# Mutations in a minibinder against a PadR family regulator

The target was a PadR family transcriptional regulator from Halobacteria.

Target sequence: MDDLTGFQRDLLYVIAGADQPSGQTVKAEIESYYRSDINHGRLYPNLDTLVNKGLVDKGQHDRRTNYYEISDDGRRSIDERQQWEQQYV

Starting binder sequence: SYVKETFKADEISDGNDASLEVDDLTVYLFEEDGERSFVLVHKKTGKAVERKIEEGETIYVTFQGYQVKVTKDENGNVTVEVADSNDPIFLQ

Structure prediction before any mutation:
């Protein structure tokens, strides 16, 4: 978690709370929270970073349409962050 | 090297997205507000470029050592062709 940007952390939380979201679903959820548009050129590289770090798994329905799913490492990273945050909030 | 893939309109519509991965290049395809777009992402640099594509249009992009050709047909289907800089197929 400490090696993620705030945007990457927010993406990780959205994916953890969703049921195998597409990239479009993740985009819509994060835009709802931010109340502003996020372009795809920012979205996709940051999703790729989460996949490359092993925090998110990327899969495909019917070999074509993408979905994302939190990994065990991703879930652990969220739990560790929340435990740390409770010292201050 | 050369890769060609066609995505049907319904695979990249209605909140769906799809991608084609060729070495360090990923091509994302999606639709937003009735407009078809694609995004090229280089996995190692994190660089990205986005383009909109209209029916009957063919777009050529040189990106991070790749040549990419994207064609949208009259039915909304999108064909993506990717070649590295050593393949002259797009130099015509």
């Amino acid at each position: 978690m400490d090696d993620l940007t705030g945007f990457q952390r927010d993406l990780l939380y959205v994916i953890a709370g969703a049921d195998q979201p597409s990239g479009q679903t993740v985009k819509a959820e994060i835009e709802s929270y931010y109340r502003s548009d996020i372009n795809h050129g920012r979205l996709y590289p940051n999703l790729d970073t989460l996949v490359n770090k092993g925090l998110v798994d990327k899969g495909q329905h019917d070999r074509r349409t993408n979905y994302y799913e939190i990994s065990d490492d991703g879930r652990r990273s969220i739990d560790e962050r929340q435990q740390w945050e409770q010292q201050y909030v | 090297s050369y890769v060609k893939e066609t995505f049907k309109a319904d695979e990249i519509s209605d909140g769906n997205d799809a991608s084609l991965e060729v070495d360090d290049l990923t091509v994302y395809l999606f639709e937003e507000d009735g407009e078809r777009s694609f995004v090229l992402v280089h996995k190692k640099t994190g660089k990205a470029v986005e383009r909109k594509i209209e029916e009957g249009e063919t777009i050529y992009v040189t990106f991070q050592g790749y040549q990419v050709k994207v064609t949208k047909d009259e039915n909304g289907n999108v064909t993506v062709e990717v070649a590295d800089s050593n393949d002259p197929i797009f130099l015509q």

All structures and outcomes described here were computed, and none was measured.

## Step 1: Gly46 to proline

The first mutation put proline in place of Gly46, a binder loop residue that only grazed target Pro45. Relative to the starting design, predicted affinity was raised. Proline also made little contact, but binder Val41 now met target Tyr44, and binder Glu50 hydrogen-bonded to the backbone of target Gly41. A stiffer loop may have positioned the flanking strands. This variant became the baseline.

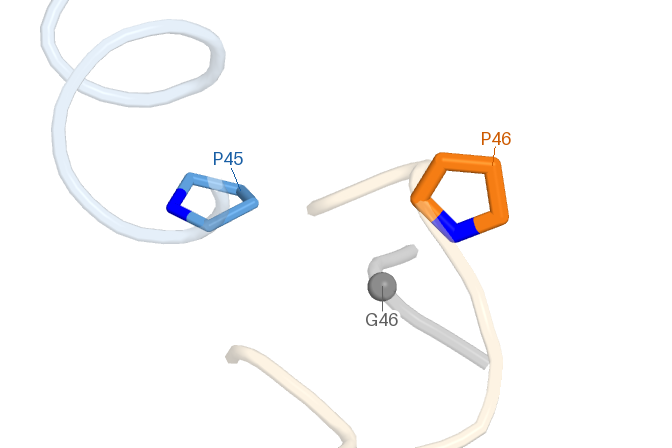
Proline (orange) in place of Gly46 (gray), with target Pro45 (blue). Each close-up shows one of several predicted models, with close polar atoms joined by dashes; a bond that most other predictions lack is treated as absent in the text.

## Step 2: Ser19 to glutamine

Glutamine was put in place of Ser19, which hydrogen-bonded from the binder's second strand to target Lys58 and Asn66. In simulations, the variant was predicted to bind about as favorably as the baseline. Glutamine kept both bonds and lay against both residues, apparently to no net benefit. Serine was retained.

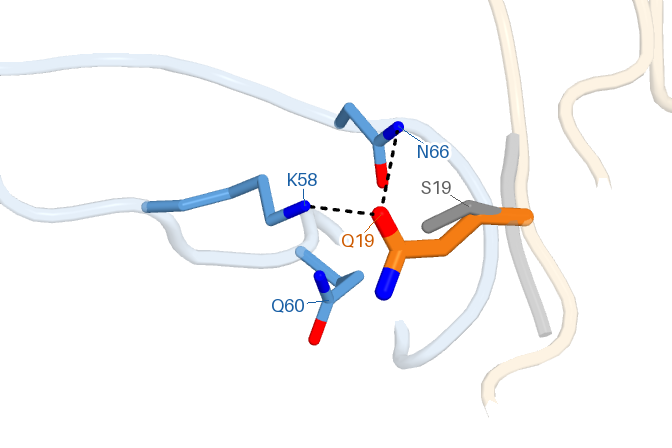
Glutamine in place of Ser19, with target Lys58, Gln60 and Asn66.

## Step 3: Tyr28 and Val39 to phenylalanine, Glu31 to asparagine

The binder received phenylalanine in place of Tyr28 and Val39, and asparagine in place of Glu31. Tyr28 had rested against target Tyr44 and Asp48 and hydrogen-bonded to Asp48 and Lys58. Val39 had touched target His40 and Tyr44, and the Glu31 backbone had bonded to target Gln24. With these mutations in place, the binder was expected to bind far worse. Asn31 kept its bond and Phe39 added target Gly41, but Phe28 retained only target Tyr44. The missing hydroxyl was a plausible cause, though not isolated.

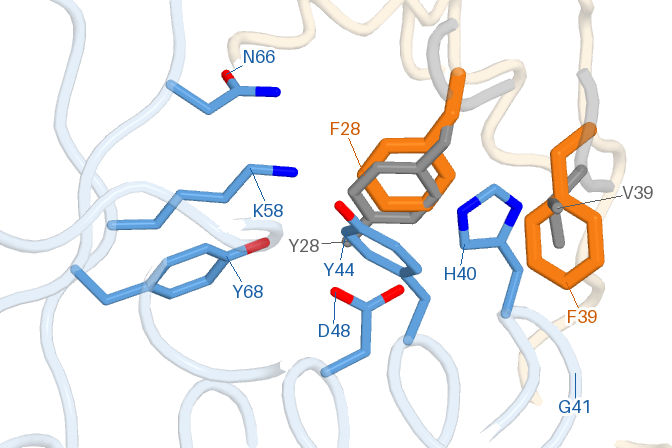
Phenylalanine in place of Tyr28 and Val39, with target His40, Tyr44, Asp48 and Lys58.

## Step 4: Asp17 to glutamine, Thr26 to asparagine, Ala48 to tyrosine

This step put glutamine in place of Asp17, asparagine in place of Thr26 and tyrosine in place of Ala48. From a binder loop, Asp17 had hydrogen-bonded to target Gly23, Tyr44 and Asn66. Thr26 had skimmed target Asp48 and Lys58, and Ala48 had touched target Gly41. With all three installed, the design was predicted to be a far inferior binder. Each new residue gained contacts, although binder Ser19 and Glu31 lost their respective bonds to target Lys58 and Gln24. The contacts did not readily explain so large a decline.

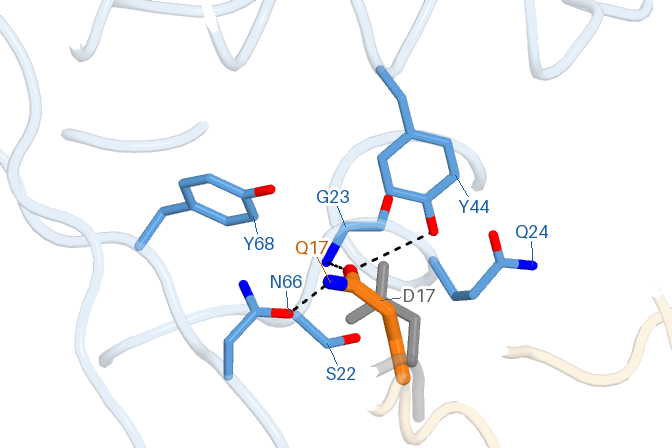
Glutamine in place of Asp17, with target Ser22, Gly23, Tyr44 and Asn66.

## Step 5: Val39 to isoleucine

Isoleucine was put in place of Val39, which touched target His40 and Tyr44 from the binder's fourth strand. Relative to the baseline, computed affinity was lowered. Isoleucine kept both contacts, but binder Ala48 and Glu50 lost hold of target Gly41. The extra bulk may have eased the surfaces apart.

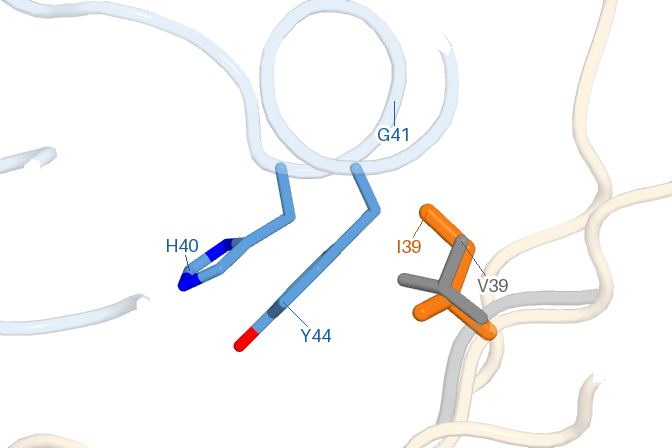
Isoleucine in place of Val39, with target His40, Gly41 and Tyr44.

## Step 6: Tyr28 to methionine

The binder's third strand received methionine in place of Tyr28, the partner of target Tyr44, Asp48 and Lys58. The variant was predicted to bind less favorably than the baseline. Methionine reached only target Tyr44, suggesting that nonpolar contact could not replace the tyrosine's hydrogen bonds.

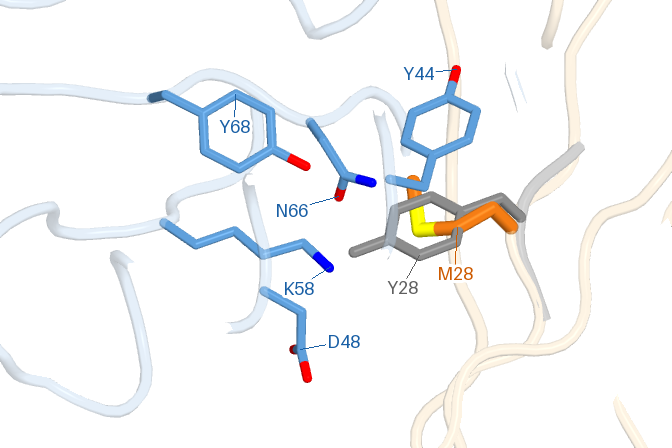
Methionine in place of Tyr28, with target Tyr44, Asp48 and Lys58.

## Step 7: Phe30 to tyrosine

Tyrosine was put in place of Phe30, a third-strand binder residue lying against target Gln24, His40 and Tyr44. With it in place, the modelled binder plausibly bound better. The ring left target Tyr44 but kept the other contacts and gained a hydrogen bond to target His40, the likely source of the improvement. Tyr30 joined Pro46 in the baseline.

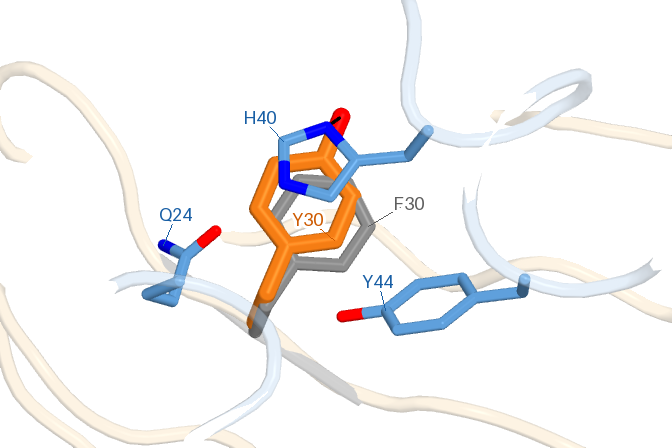
Tyrosine in place of Phe30, with target Gln24, His40 and Tyr44.

## Step 8: Tyr28 to glutamate

Glutamate was put in place of binder Tyr28, whose hydroxyl linked target Asp48 and Lys58. With this mutation installed, the design was predicted to be an inferior binder. Glutamate touched target Tyr44, formed a salt bridge with target Lys58 and bonded to target Asn66. It lost target Asp48, however, whose like charge may have repelled it.

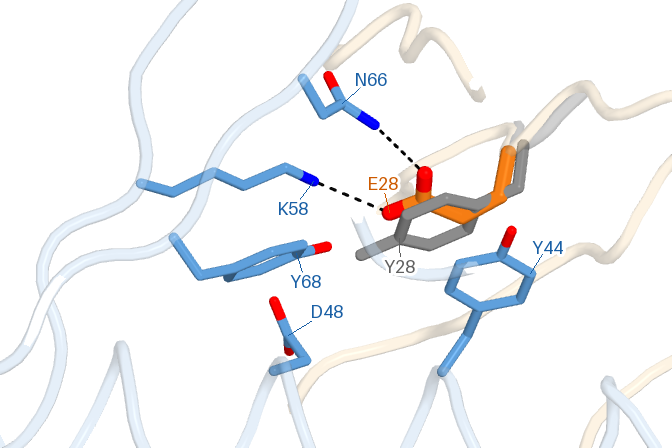
Glutamate in place of Tyr28, with target Tyr44, Asp48, Lys58 and Asn66.

## Step 9: Glu21 to tryptophan

The binder's second strand received tryptophan in place of Glu21, which formed a salt bridge with target Lys58. Predicted affinity fell relative to the baseline. Tryptophan merely brushed target Asn52, and binder Tyr30 lost contact with target Gln24. A charge pair had apparently been given up for little return.

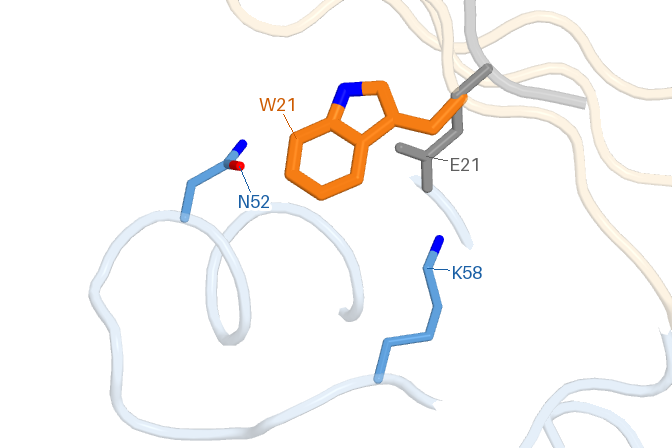
Tryptophan in place of Glu21, with target Asn52 and Lys58.

## Step 10: Glu11 to tryptophan, Asp17 to asparagine, Ala48 to glutamate

The binder's loops received tryptophan in place of Glu11, asparagine in place of Asp17 and glutamate in place of Ala48. Glu11 had paired with target Arg64, Asp17 had engaged target Gly23, Gln24, Tyr44 and Asn66, and Ala48 had touched target Gly41. In simulations, the variant was predicted to bind far less favorably than the baseline. Its placement on the target was too uncertain to assign contacts or single out a cause.

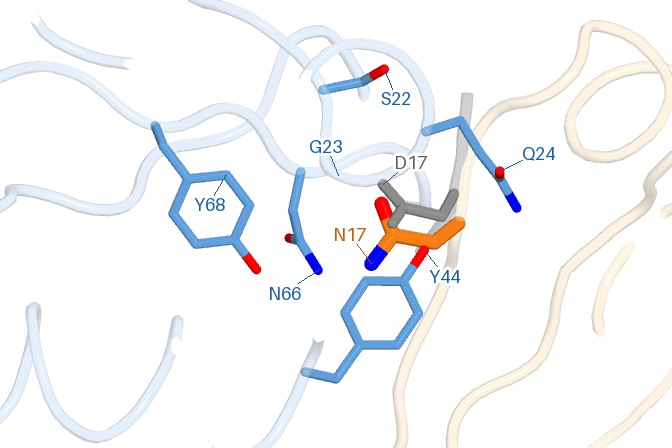
Asparagine in place of Asp17, with target Gly23, Gln24, Tyr44 and Asn66.

## Step 11: Glu11 to aspartate, Glu31 to asparagine, Glu50 to tryptophan

This step put aspartate in place of Glu11, asparagine in place of Glu31 and tryptophan in place of Glu50. These binder residues had bonded to target Arg64, Gln24 and Gly41, respectively. With the mutations in place, the binder was expected to bind far worse. Asp11 and Asn31 kept their contacts, but Trp50 found no stable partner, and the backbone bond from binder Thr6 to target Arg64 disappeared. Both losses may have contributed.

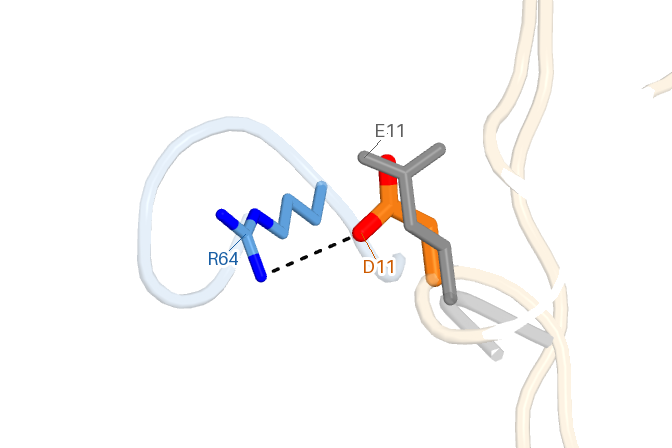
Aspartate in place of Glu11, with target Arg64.

## Step 12: Tyr28 and Val41 to methionine, Lys43 to serine

The binder received methionine in place of Tyr28 and Val41, and serine in place of Lys43. Tyr28 had bridged target Asp48 and Lys58, Val41 had touched target Tyr44 and Pro45, and Lys43 had grazed target Asn52. The resulting design was predicted to be a far inferior binder. Met28 again lost the hydrogen bonds, Met41 added target Asp48, and Ser43 made no lasting contact. The decline exceeded that for Met28 alone, hinting at a cost from the other mutations, although the baselines differed.

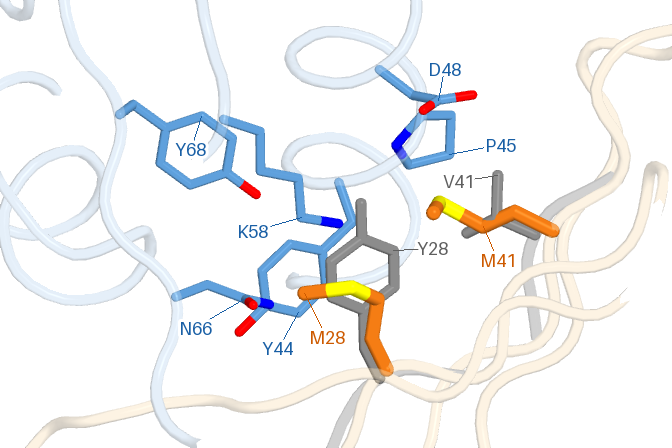
Methionine in place of Tyr28 and Val41, with target Tyr44, Pro45, Asp48 and Lys58.

## Step 13: Asp17 to asparagine

Asparagine was put in place of binder Asp17, which nestled among target Gly23, Gln24, Tyr44 and Asn66. Relative to the baseline, computed affinity was sharply lowered. Asparagine kept the bonds to target Tyr44 and Asn66 but lost Gly23 and Gln24. Because the two side chains are similar in size, the result pointed to the carboxylate, which is well suited to accepting backbone hydrogen bonds at the start of a helix.

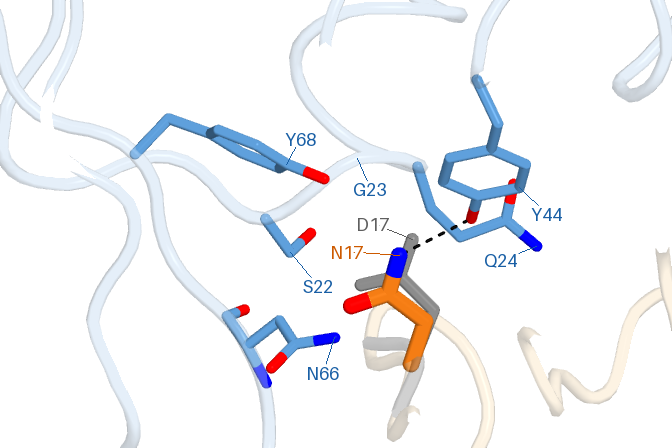
Asparagine in place of Asp17, with target Gly23, Gln24, Tyr44 and Asn66.

## Step 14: Tyr28 to tryptophan

Tryptophan was put in place of binder Tyr28, which contacted target Tyr44, Asp48 and Lys58. The variant was computed to bind far less favorably than the baseline. The larger ring touched all three and target Tyr68 but made no hydrogen bonds, and binder Asp17 lost target Gly23 and Gln24. Its bulk probably disturbed the seating of that loop.

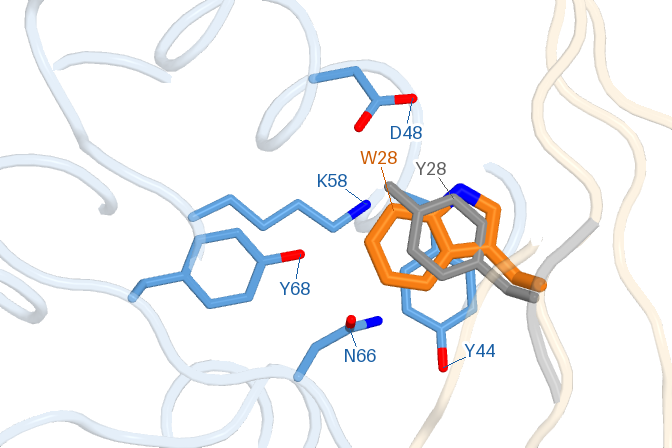
Tryptophan in place of Tyr28, with target Tyr44, Asp48, Lys58 and Tyr68.

## Step 15: Gly15 to valine, Asn16 to tyrosine, Val41 to arginine

The binder received valine in place of Gly15, tyrosine in place of Asn16 and arginine in place of Val41. Gly15 had bonded to target Ser22, Asn16 had touched target Thr65, and Val41 had met target Tyr44 and Pro45. With these in place, the modelled binder plausibly bound worse. Both loop contacts survived, and Arg41 exchanged target Tyr44 for a salt bridge with Asp48. Binder Tyr30 lost its bond to target His40, which may have helped offset that gain.

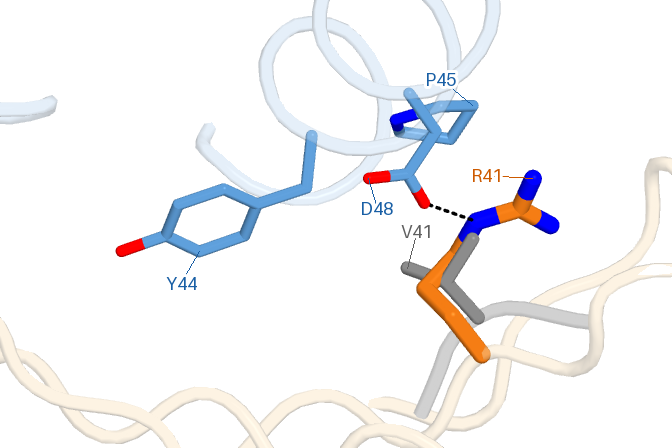
Arginine in place of Val41, with target Tyr44, Pro45 and Asp48.

## Step 16: Glu50 to glutamine

The binder's fifth strand received glutamine in place of Glu50, which hydrogen-bonded to the backbone of target Gly41. With it installed, the design was predicted to be a roughly equivalent binder. The bond persisted, suggesting that it needed no charge. Glutamate was retained.

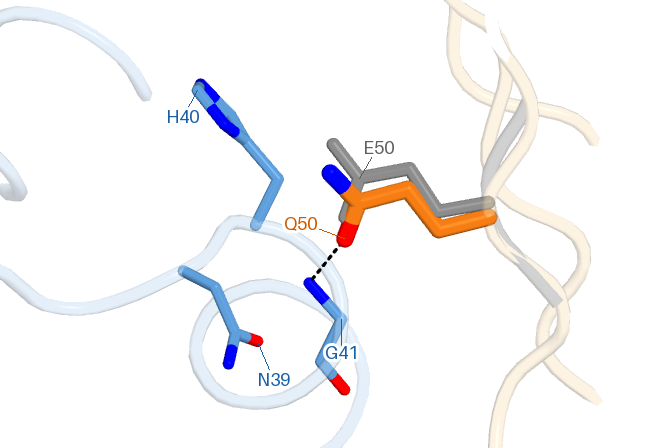
Glutamine in place of Glu50, with target Asn39, His40 and Gly41.

## Step 17: Phe7 to tyrosine, Gly15 to aspartate, Glu54 to alanine

This step put tyrosine in place of Phe7, aspartate in place of Gly15 and alanine in place of Glu54. On the binder's first strand, Phe7 had only brushed target Arg64. In its loops, Gly15 had made a backbone bond to target Ser22, and Glu54 had lacked a consistent partner. Relative to the baseline, predicted affinity was raised. Tyr7 settled against target Arg64, Asp15 kept the backbone bond, Ala54 stayed clear, and binder Ser19 gained a backbone bond to target Gln60. The ring's contact with arginine may have helped, but no mutation was tested alone. All three entered the baseline.

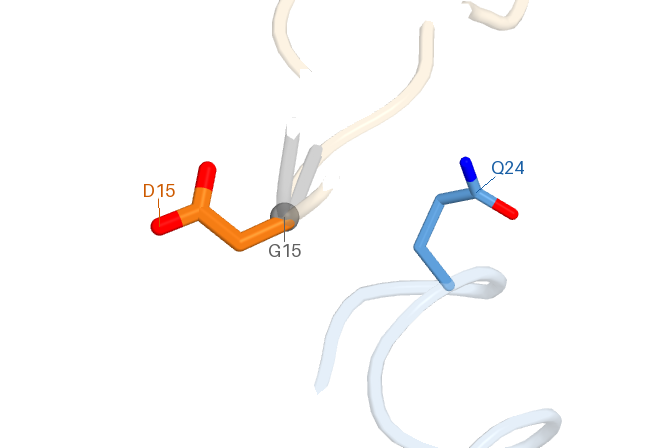
Aspartate in place of Gly15, with target Gln24.

## Step 18: Glu11 to glutamine

Glutamine was put in place of binder Glu11, the salt-bridge partner of target Arg64. In simulations, the variant was predicted to bind about as favorably as the baseline. Glutamine bonded instead to the backbone of target Arg63, and binder Asp10 paired with that arginine, perhaps compensating for the lost bridge. The mutation was not kept.

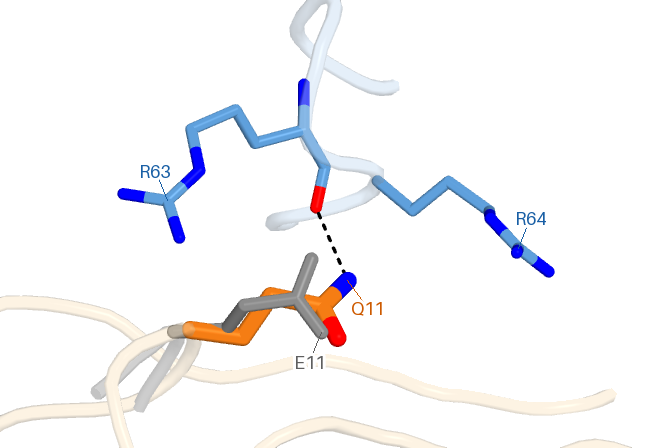
Glutamine in place of Glu11, with target Arg63 and Arg64.

## The final design and what the predictions favored

The best design came from step 17 and carried Tyr7, Asp15, Tyr30, Pro46 and Ala54. It was predicted to bind far better than the starting design, with a confidently modelled interface.

Final binder sequence: SYVKETYKADEISDDNDASLEVDDLTVYLYEEDGERSFVLVHKKTPKAVERKIAEGETIYVTFQGYQVKVTKDENGNVTVEVADSNDPIFLQ

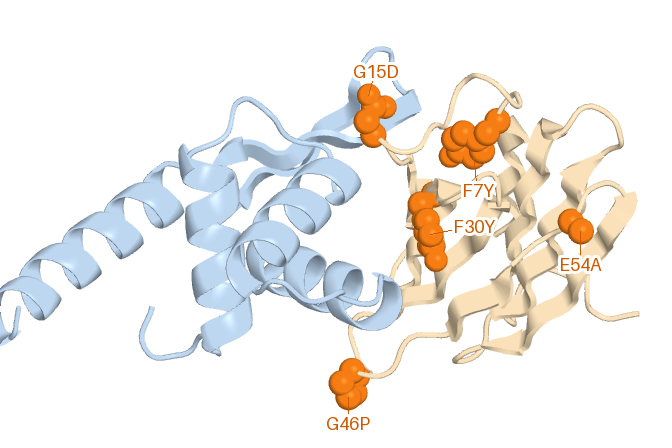
The final complex, with the target pale blue, the binder pale orange and the side chains that differ from the start as orange spheres.

The predictions favored precisely placed polar groups around target Tyr44. Chief among them were the binder's aspartate at 17, facing the backbone of target Gly23, tyrosine at 28, bridging target Asp48 and Lys58, and tyrosine at 30, bonding to target His40. Proline at binder position 46 was favored despite little direct contact. The best design also kept compact nonpolar residues at 39, 41 and 48, against the target helix bearing Gly41, Tyr44 and Pro45, and surrounded target Arg64 with its own Glu5, Tyr7 and Glu11. Binder positions 11, 19 and 50 each tolerated glutamine.

The predictions disfavored every variant that replaced binder Asp17 or Tyr28, as well as isoleucine at 39 and tryptophan at 21. Larger residues at 41, 48 and 50 also fared poorly, though they were tried only in combinations. Added contacts generally did not rescue predicted binding when established hydrogen bonds were lost.